A tyrosine on a β-strand, flanked in the site by a second tyrosine and several arginines, marked the surface that this antibody Fv faced on a bacterial HMA domain-containing protein.

Target: MHTTQRLTIPIDGLGCGGALRAEGVLSRLPGVIRAYVNPATEMGYVEYDPGQFDLSHLRSALARAGFEAGPPSIR

Starting Fv: VH: QVQLVQSGAEVKKPGSSVKVSCKASGYTSTYDLVNWVRQAPGQGLEWMGWIIPYNGKTYYNPKFKGRVTITADKSTSTAYMELSSLRSEDTAVYYCAREYYGPAMEYWGQGTTVTVSS VL: DIVMTQSPDSLAVSLGERATINCRSSQSFSSSSSSNALEWYQQKPGQPPKLLIYKASTRASGVPDRFSGSGSGTDFTLTISSLQAEDVAVYYCFHNGSDLFTFGGGTKVEIK

In silico complex, binder last:
């Protein structure tokens, strides 16, 4: 059985090309099925498998790539 | 799920203002964008602007030349759109549309008819 | 400013046949995230719009498989593979990948 969940997260400090870079960071995290970062609103959207995705690593992964992210909101 | 309920129909005179409310019920996030979209009789959809309730950030369609103001009250899960200096061309149905943990307008209000006439 | 141009303005299609709706942006988008920030909405008379497709090709929950979206860059297509009576509606494309969010002009789909 395939179960997915969705979260949103604000990502500060996107610059030129930053949305694509942040999206790449999110997309490579284990358990992430789809990730999207909107360059206009600076919101990140992640669909993930909760059995594989480690939420505690989300903000630190973005921070290592140079982004500042707020706490995620989870459905 | 999520339901958006908008305030009732309005009849306004040219030069006045209207403020339409959009109350969300169900499981929502303050990160969900709230968009305002209008539709004049027999015409297409027109995007007016958005707000992110979390931080109050807004962006407006410049077509409205600063006549539109969008606000949000997080404590009541209600967004507002105010359109000032009304003209007959502003006669339309006004919709709020909200994201739901995704980048698209998944939930829509029922629409609020605003009629501007002398 | 980005203009989203839909074609045709209207089309009539026999039940069970394919309907194809095109949407073109006036400018190329600067990133793949922006070029995929394309949505399709269905609106039936007297109702609010309903989300069909987002990210150019992803069906929203509950949307039948006969609806598909494709394209990238400046050219996007909504296809209804086998038109049903309940598909009579106006269809709008919408771009939200840049500062100015923009609807296309709409395409009315009717049964021939």
């Amino acid at each position: 059985m395939h179960t997915t969940q969705r979260l949103t997260i604000p990502i500060d400090g996107l610059g030129c090309g930053g949305a694509l870079r942040a999206e790449g960071v999110l997309s490579r995290l284990p358990g992430v099925i789809r990730a999207y970062v909107n360059p206009a609103t600076e919101m990140g959207y992640v669909e993930y498998d909760p059995g594989q995705f480690d939420l505690s690593h989300l903000r630190s992964a973005l921070a290592r790539a140079g982004f500042e992210a707020g706490p995620p909101s989870i459905r | 799920q999520v339901q958006l309920v908008q305030s009732g129909a309005e009849v306004k005179k040219p030069g006045s203002s209207v403020k339409v409310s959009c109350k969300a019920s169900g499981y929502t996030s303050t990160y969900d964008l709230v968009n305002w979209v209008r539709q004049a009789p027999g015409q297409g959809l027109e995007w007016m602007g958005w707000i992110i309730p979390y931080n109050g950030k807004t962006y407006y369609n410049p077509k409205f030349k600063g006549r539109v103001t969008i606000t949000a009250d997080k404590s009541t899960s209600t967004a507002y759109m105010e359109l000032s200096s009304l003209r007959s061309e502003d006669t339309a149905v006004y919709y709020c549309a909200r994201e739901y943990y995704g980048p698209a307008m998944e939930y829509w209000g029922q629409g609020t008819t605003v009629t501007v006439s002398s | 400013d980005i203009v989203m141009t839909q074609s045709p303005d209207s089309l009539a299609v026999s039940l069970g046949e394919r309907a194809t709706i095109n949407c073109r942006s006036s400018q190329s988008f600067s990133s793949s995230s922006s070029s995929n920030a394309l949505e399709w909405y269905q609106q039936k008379p007297g109702q609010p719009p309903k989300l069909l497709i987002y990210k150019a090709s992803t069906r929203a929950s509950g949307v039948p498989d006969r609806f598909s979206g494709s394209g990238s860059g400046t050219d996007f297509t909504l296809t209804i593979s086998s038109l049903q009576a309940e598909d009579v509606a106006v269809y709008y494309c919408f771009h939200n990948g840049s500062d100015l969010f923009t609807f296309g002009g709409g395409t009315k789909v009717e049964i021939k």

Every structure and outcome described here was predicted by computation, and none was measured. Residues are numbered sequentially along each chain, with H: and L: marking the heavy and light chains and target residues left unprefixed.

At the outset, H:P103 rested on the two tyrosines, Y36 and Y45, while H:E99 hydrogen-bonded to Y45 and H:E106 formed a salt bridge with R6. Each mutant was compared with the parent sequence, meaning the best design up to that point.

The first mutant combined H:L33Q with L:G97Y. The leucine had packed against T41, and the glycine had grazed N38 and P39. The modelled interaction stayed about the same, and the parent sequence was kept. The new tyrosine lay against Y36 and P39 while the glutamine scarcely reached T41, so a gain and a loss may have cancelled.

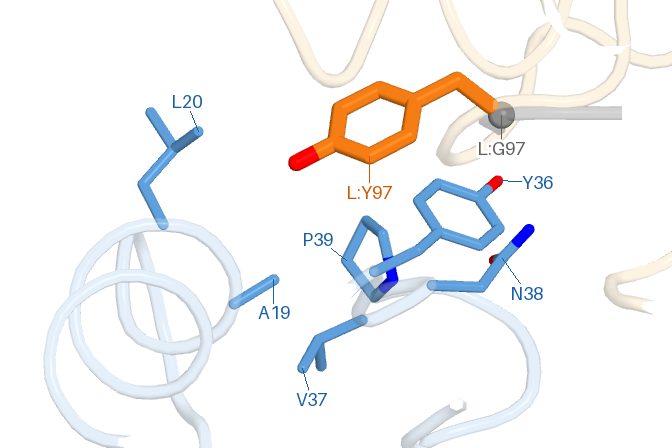
L:G97Y near Y36, N38 and P39, with the old side chain in gray, the new one in orange and target residues in blue. In every panel, a dashed line is a polar contact in that particular model; the text follows the consensus of the predictions, so the two can differ.

H:Y31L replaced a CDR-H1 tyrosine that packed against T8, P10, M43, P71, P72 and S73 and hydrogen-bonded to the P71 backbone. The modelled interaction weakened, and no reliable pose emerged. Leucine probably could not span this broad patch, and it had no hydroxyl to offer the backbone.

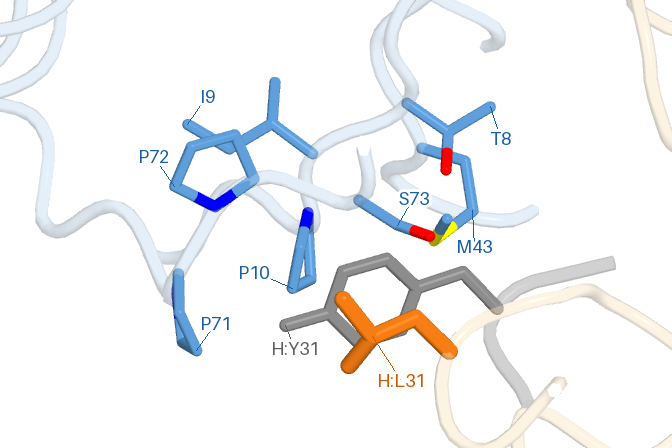
H:Y31L beside T8, P10, M43, P71 and P72.

H:Y54N and L:G97F changed two residues on the fringe, the first brushing P10 and the second N38 and P39. This pair made the modelled interaction weaker. The complex could not be placed with confidence, leaving no contacts to explain the loss or assign it to either mutation.

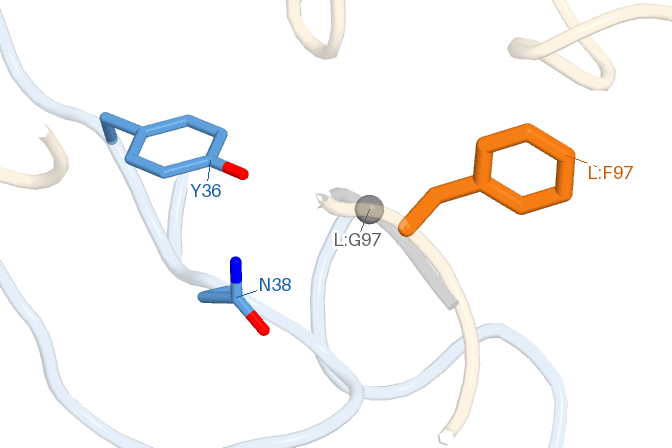
L:G97F laid onto the pose of the parent sequence, near Y36 and N38.

In CDR-L2, L:K55Y exchanged a lysine that only skimmed R34, A35 and Y36. The modelled interaction became far stronger, and this mutant became the parent sequence. The tyrosine packed against R34 and Y36, while H:W50 and H:K57 gained contacts with A40. The mutation probably helped twice over, removing a positive charge near R34 and supplying a flat ring suited to both arginine and tyrosine neighbours.

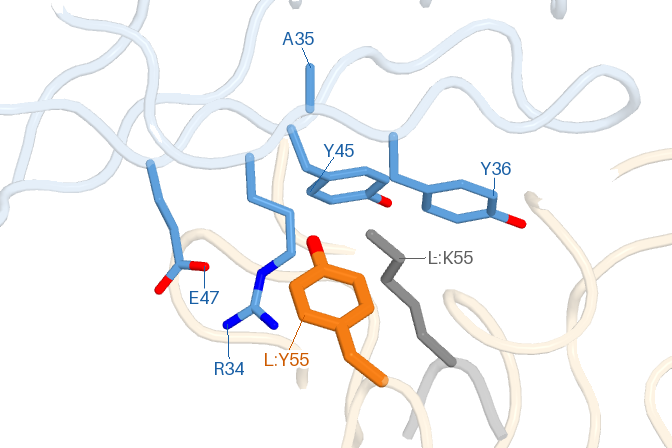
L:K55Y alongside R34, A35 and Y36.

H:Y31V was paired with L:N96Y, altering the tyrosine on the proline-rich patch and an asparagine whose backbone hydrogen-bonded to Y36 and N38. A much weaker modelled interaction resulted. Valine retained T8, P10 and M43 but lost P71, P72 and S73, and L:Y96 packed on Y36 while keeping only the bond to N38. The shortened reach at H:31 was a plausible cause, though the two effects could not be separated.

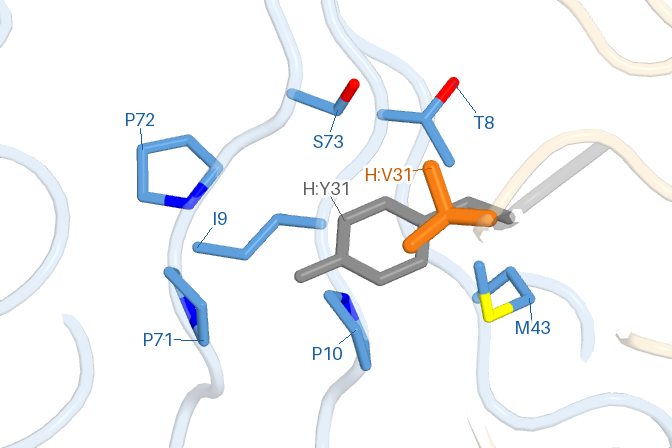
H:Y31V facing T8, P10, M43 and the stretch from P71 to S73.

The next mutant carried H:G102A and L:S33F. The CDR-H3 glycine had lain lightly against R6, T8 and Y45, and the CDR-L1 serine had hydrogen-bonded to E23. Together they weakened the modelled interaction sharply. The phenylalanine packed along Y36 to P39, but the pose shifted, and H:Y31 lost T8, M43 and its bond to P71. The new packing apparently came at the expense of established contacts.

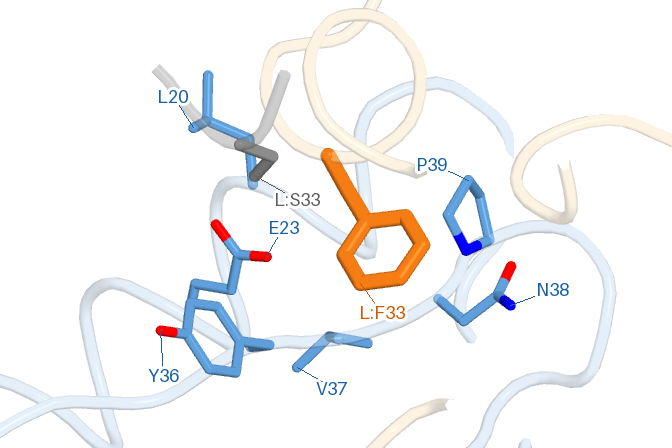
L:S33F among E23, Y36, V37, N38 and P39.

H:G102L changed the same glycine, next to R6, T8 and Y45, on its own. The modelled interaction was far weaker. Leucine made only glancing contact with R6 and Y45, and H:Y31 again lost T8 and M43. With its neighbours as they stood, the loop seemingly could not accommodate the side chain without disturbing CDR-H1.

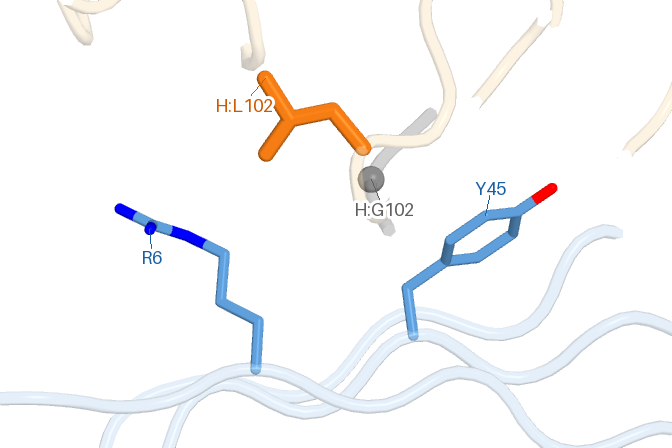
H:G102L near R6 and Y45.

L:Y55K restored lysine in place of the ring packed on R34 and Y36, and it came with L:L100V, at a position without steady target contact. Here the modelled interaction lost much of its strength. The lysine sat close to R34, like charge against like, and the hydrogen bond from L:T58 to R34 disappeared. The valine still made no lasting contact, and the earlier single mutation at L:55 suggested that the lysine was largely responsible.

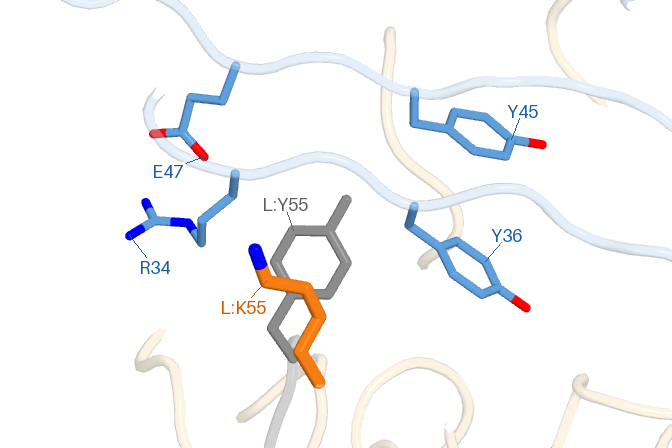
L:Y55K next to R34 and Y36.

H:P103V and L:F101V replaced the proline lying on Y36 and Y45 and a phenylalanine at the edge of N38 and T41. The modelled interaction weakened greatly, with no dependable pose. Proline both restrains a loop and packs well on aromatic rings, so its loss may have mattered, but neither mutation was tested alone.

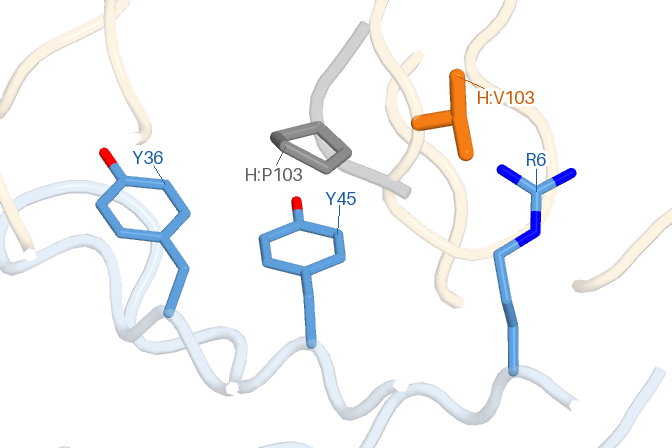
H:P103V laid onto the pose of the parent sequence, by R6, Y36 and Y45.

H:Y101V removed a CDR-H3 ring that contacted R6, S73, I74 and R75. The outcome was a far weaker modelled interaction. Valine packed on R6, L7 and R75, while H:Y31 lost T8 and its bond to P71. A side chain branched so close to the backbone may have forced an awkward loop shape.

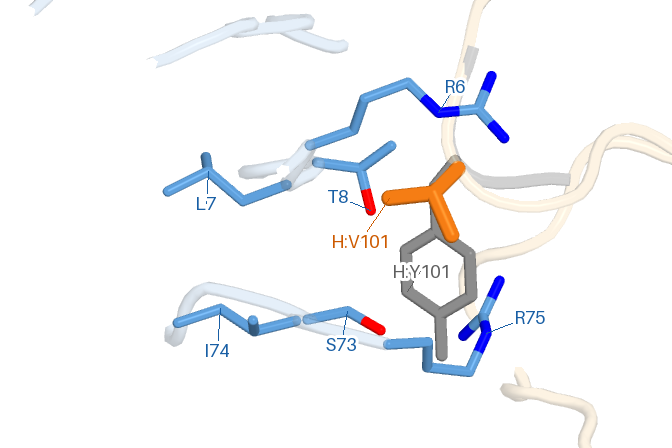
H:Y101V among R6, L7, S73, I74 and R75.

H:W50H and L:N36R were introduced together. The tryptophan had covered A40 and T41, and the asparagine had hydrogen-bonded to E23 and packed on Y36. The modelled interaction grew weaker. Histidine hardly reached T41, arginine found no stable partner, and H:L33 lost T41. H:Y59 picked up A40, but apparently this did not compensate.

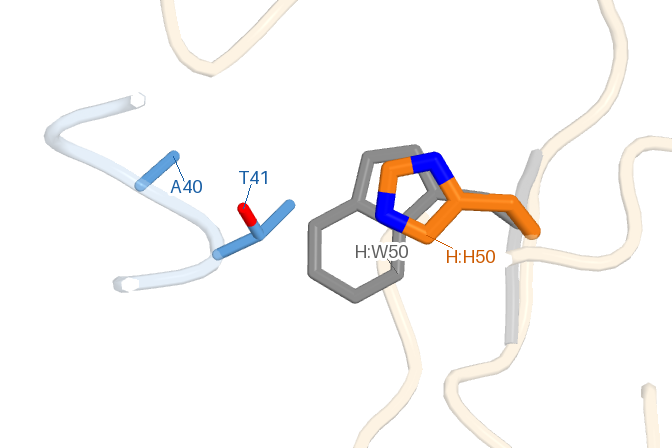
H:W50H near A40 and T41.

H:Y31S and H:L33S put serines in place of the tyrosine spanning P10, M43 and P71 and the leucine on T41. These left the modelled interaction much weaker and the pose uncertain. Two small polar groups probably could not replace so much nonpolar surface.

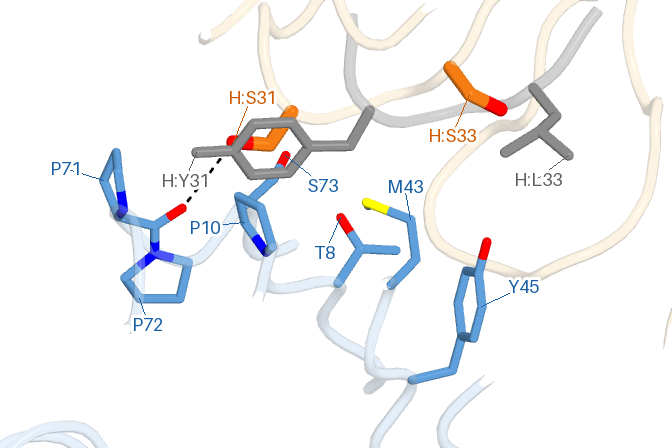
H:Y31S and H:L33S with P10, M43, Y45 and P71.

L:Y55F removed only the hydroxyl from the ring against R34 and Y36. The modelled interaction weakened. Phenylalanine kept both packing contacts, while elsewhere L:S32 gained a bond to E23 and H:Y27 lost one to the I74 backbone. The hydroxyl appeared to matter, although the contacts did not show why.

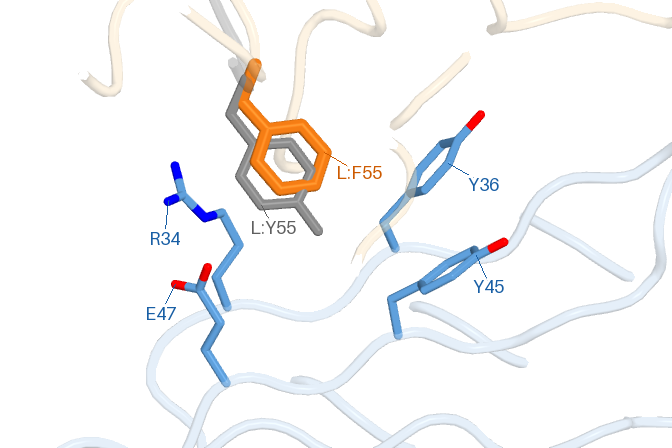
L:Y55F against R34 and Y36.

H:Y101G and L:G97A altered the tyrosine on R6, S73, I74 and R75 and the glycine skirting Y36, N38 and P39. The modelled interaction strengthened, and both mutations entered the parent sequence. Neither new residue made more than light contact, but H:D32 gained a salt bridge with R75. That bridge had also appeared in weaker mutants, so it was not a sufficient explanation. Glycine may have relaxed CDR-H3 in a way valine could not, though the alanine's share remained unknown.

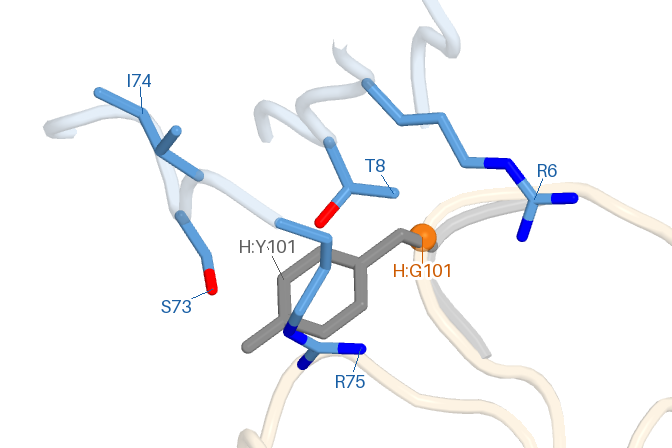
H:Y101G by R6, T8, S73, I74 and R75.

H:G102L was then tried in this background, where the glycine still only grazed R6, T8 and Y45. The modelled interaction was essentially unchanged, and the mutation was not retained. Leucine now packed on R6 and E47. The new glycine next door had perhaps provided the room or flexibility to absorb a previously costly side chain.

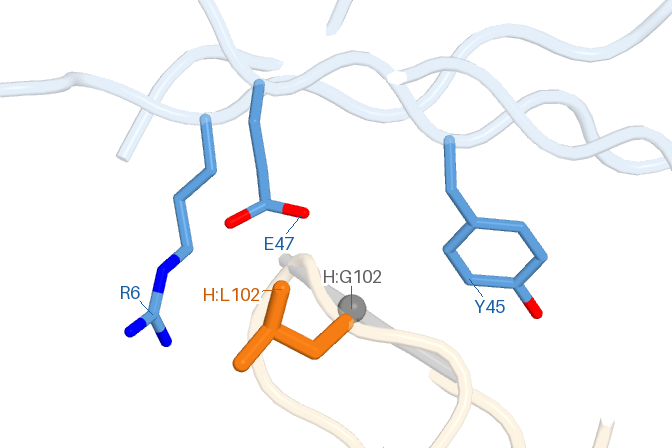
H:G102L with R6, Y45 and E47.

H:I52L and L:A37V changed an isoleucine packed on T41 and an alanine just touching Y36. The pair gave a stronger modelled interaction and was carried forward. Leucine contacted M43, valine packed on Y36, and the backbones of L:A97 and L:S98 gained hydrogen bonds to Y36 and N38. A closer nonpolar fit probably contributed, but neither mutation could be credited alone.

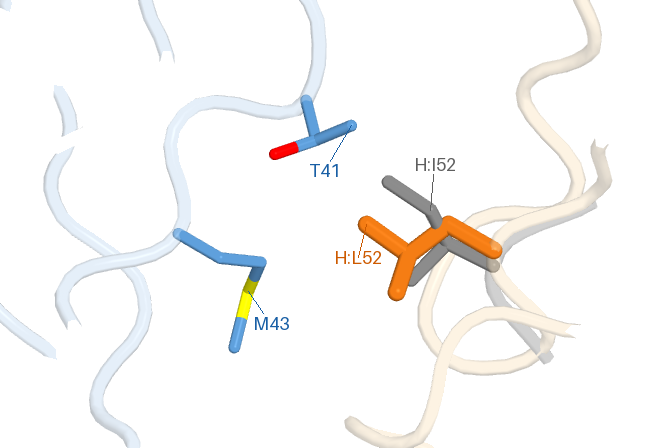
H:I52L beside T41 and M43.

L:N96D placed an acid at a position whose backbone hydrogen-bonded to Y36. Little changed in the modelled interaction, and the parent sequence stood. Aspartate only brushed Y36 and N38, which suggested that this bond was dispensable once its neighbours had formed their own.

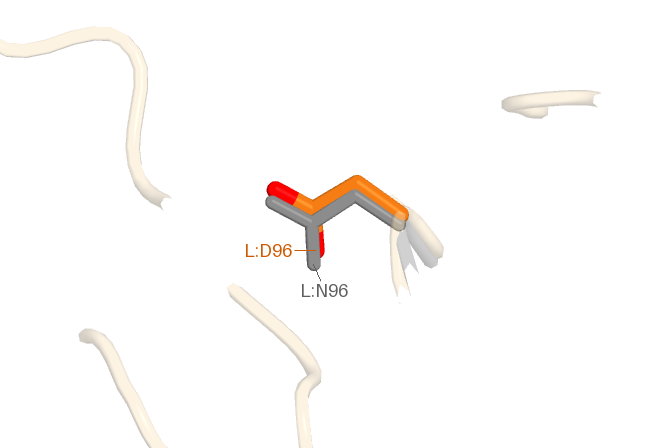
L:N96D, with no target residue close enough to be drawn.

The best design therefore carried H:I52L, H:Y101G, L:A37V, L:K55Y and L:G97A. Its predicted pose was confident, and its modelled interaction was far stronger than at the start.

Final Fv: VH: QVQLVQSGAEVKKPGSSVKVSCKASGYTSTYDLVNWVRQAPGQGLEWMGWILPYNGKTYYNPKFKGRVTITADKSTSTAYMELSSLRSEDTAVYYCAREYGGPAMEYWGQGTTVTVSS VL: DIVMTQSPDSLAVSLGERATINCRSSQSFSSSSSSNVLEWYQQKPGQPPKLLIYYASTRASGVPDRFSGSGSGTDFTLTISSLQAEDVAVYYCFHNASDLFTFGGGTKVEIK

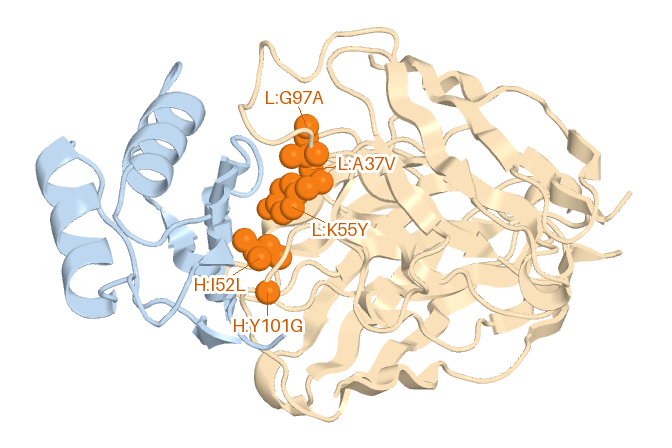
The final complex, with the target in pale blue, the binder in pale orange and side chains that differ from the start as orange spheres.

For this target, the predictions favored two tyrosines above all: H:Y31 across P10, M43 and the P71 loop, and L:Y55 against R34 and Y36. Compact nonpolar residues, H:P103 and L:V37, surrounded Y36, while H:L33, H:W50 and H:L52 covered A40, T41 and M43, although this supporting packing was tested only in paired mutations. Acids at H:32 and H:106 met R75 and R6, H:E99 bonded to Y45, and the CDR-L3 backbone engaged Y36 and N38. The favored CDR-H3 had glycine at H:101 and gained nothing from leucine at H:102. The predictions argued against a positive charge beside R34, smaller side chains at H:31, valine at H:101, and added bulk that pulled H:Y31 from its patch.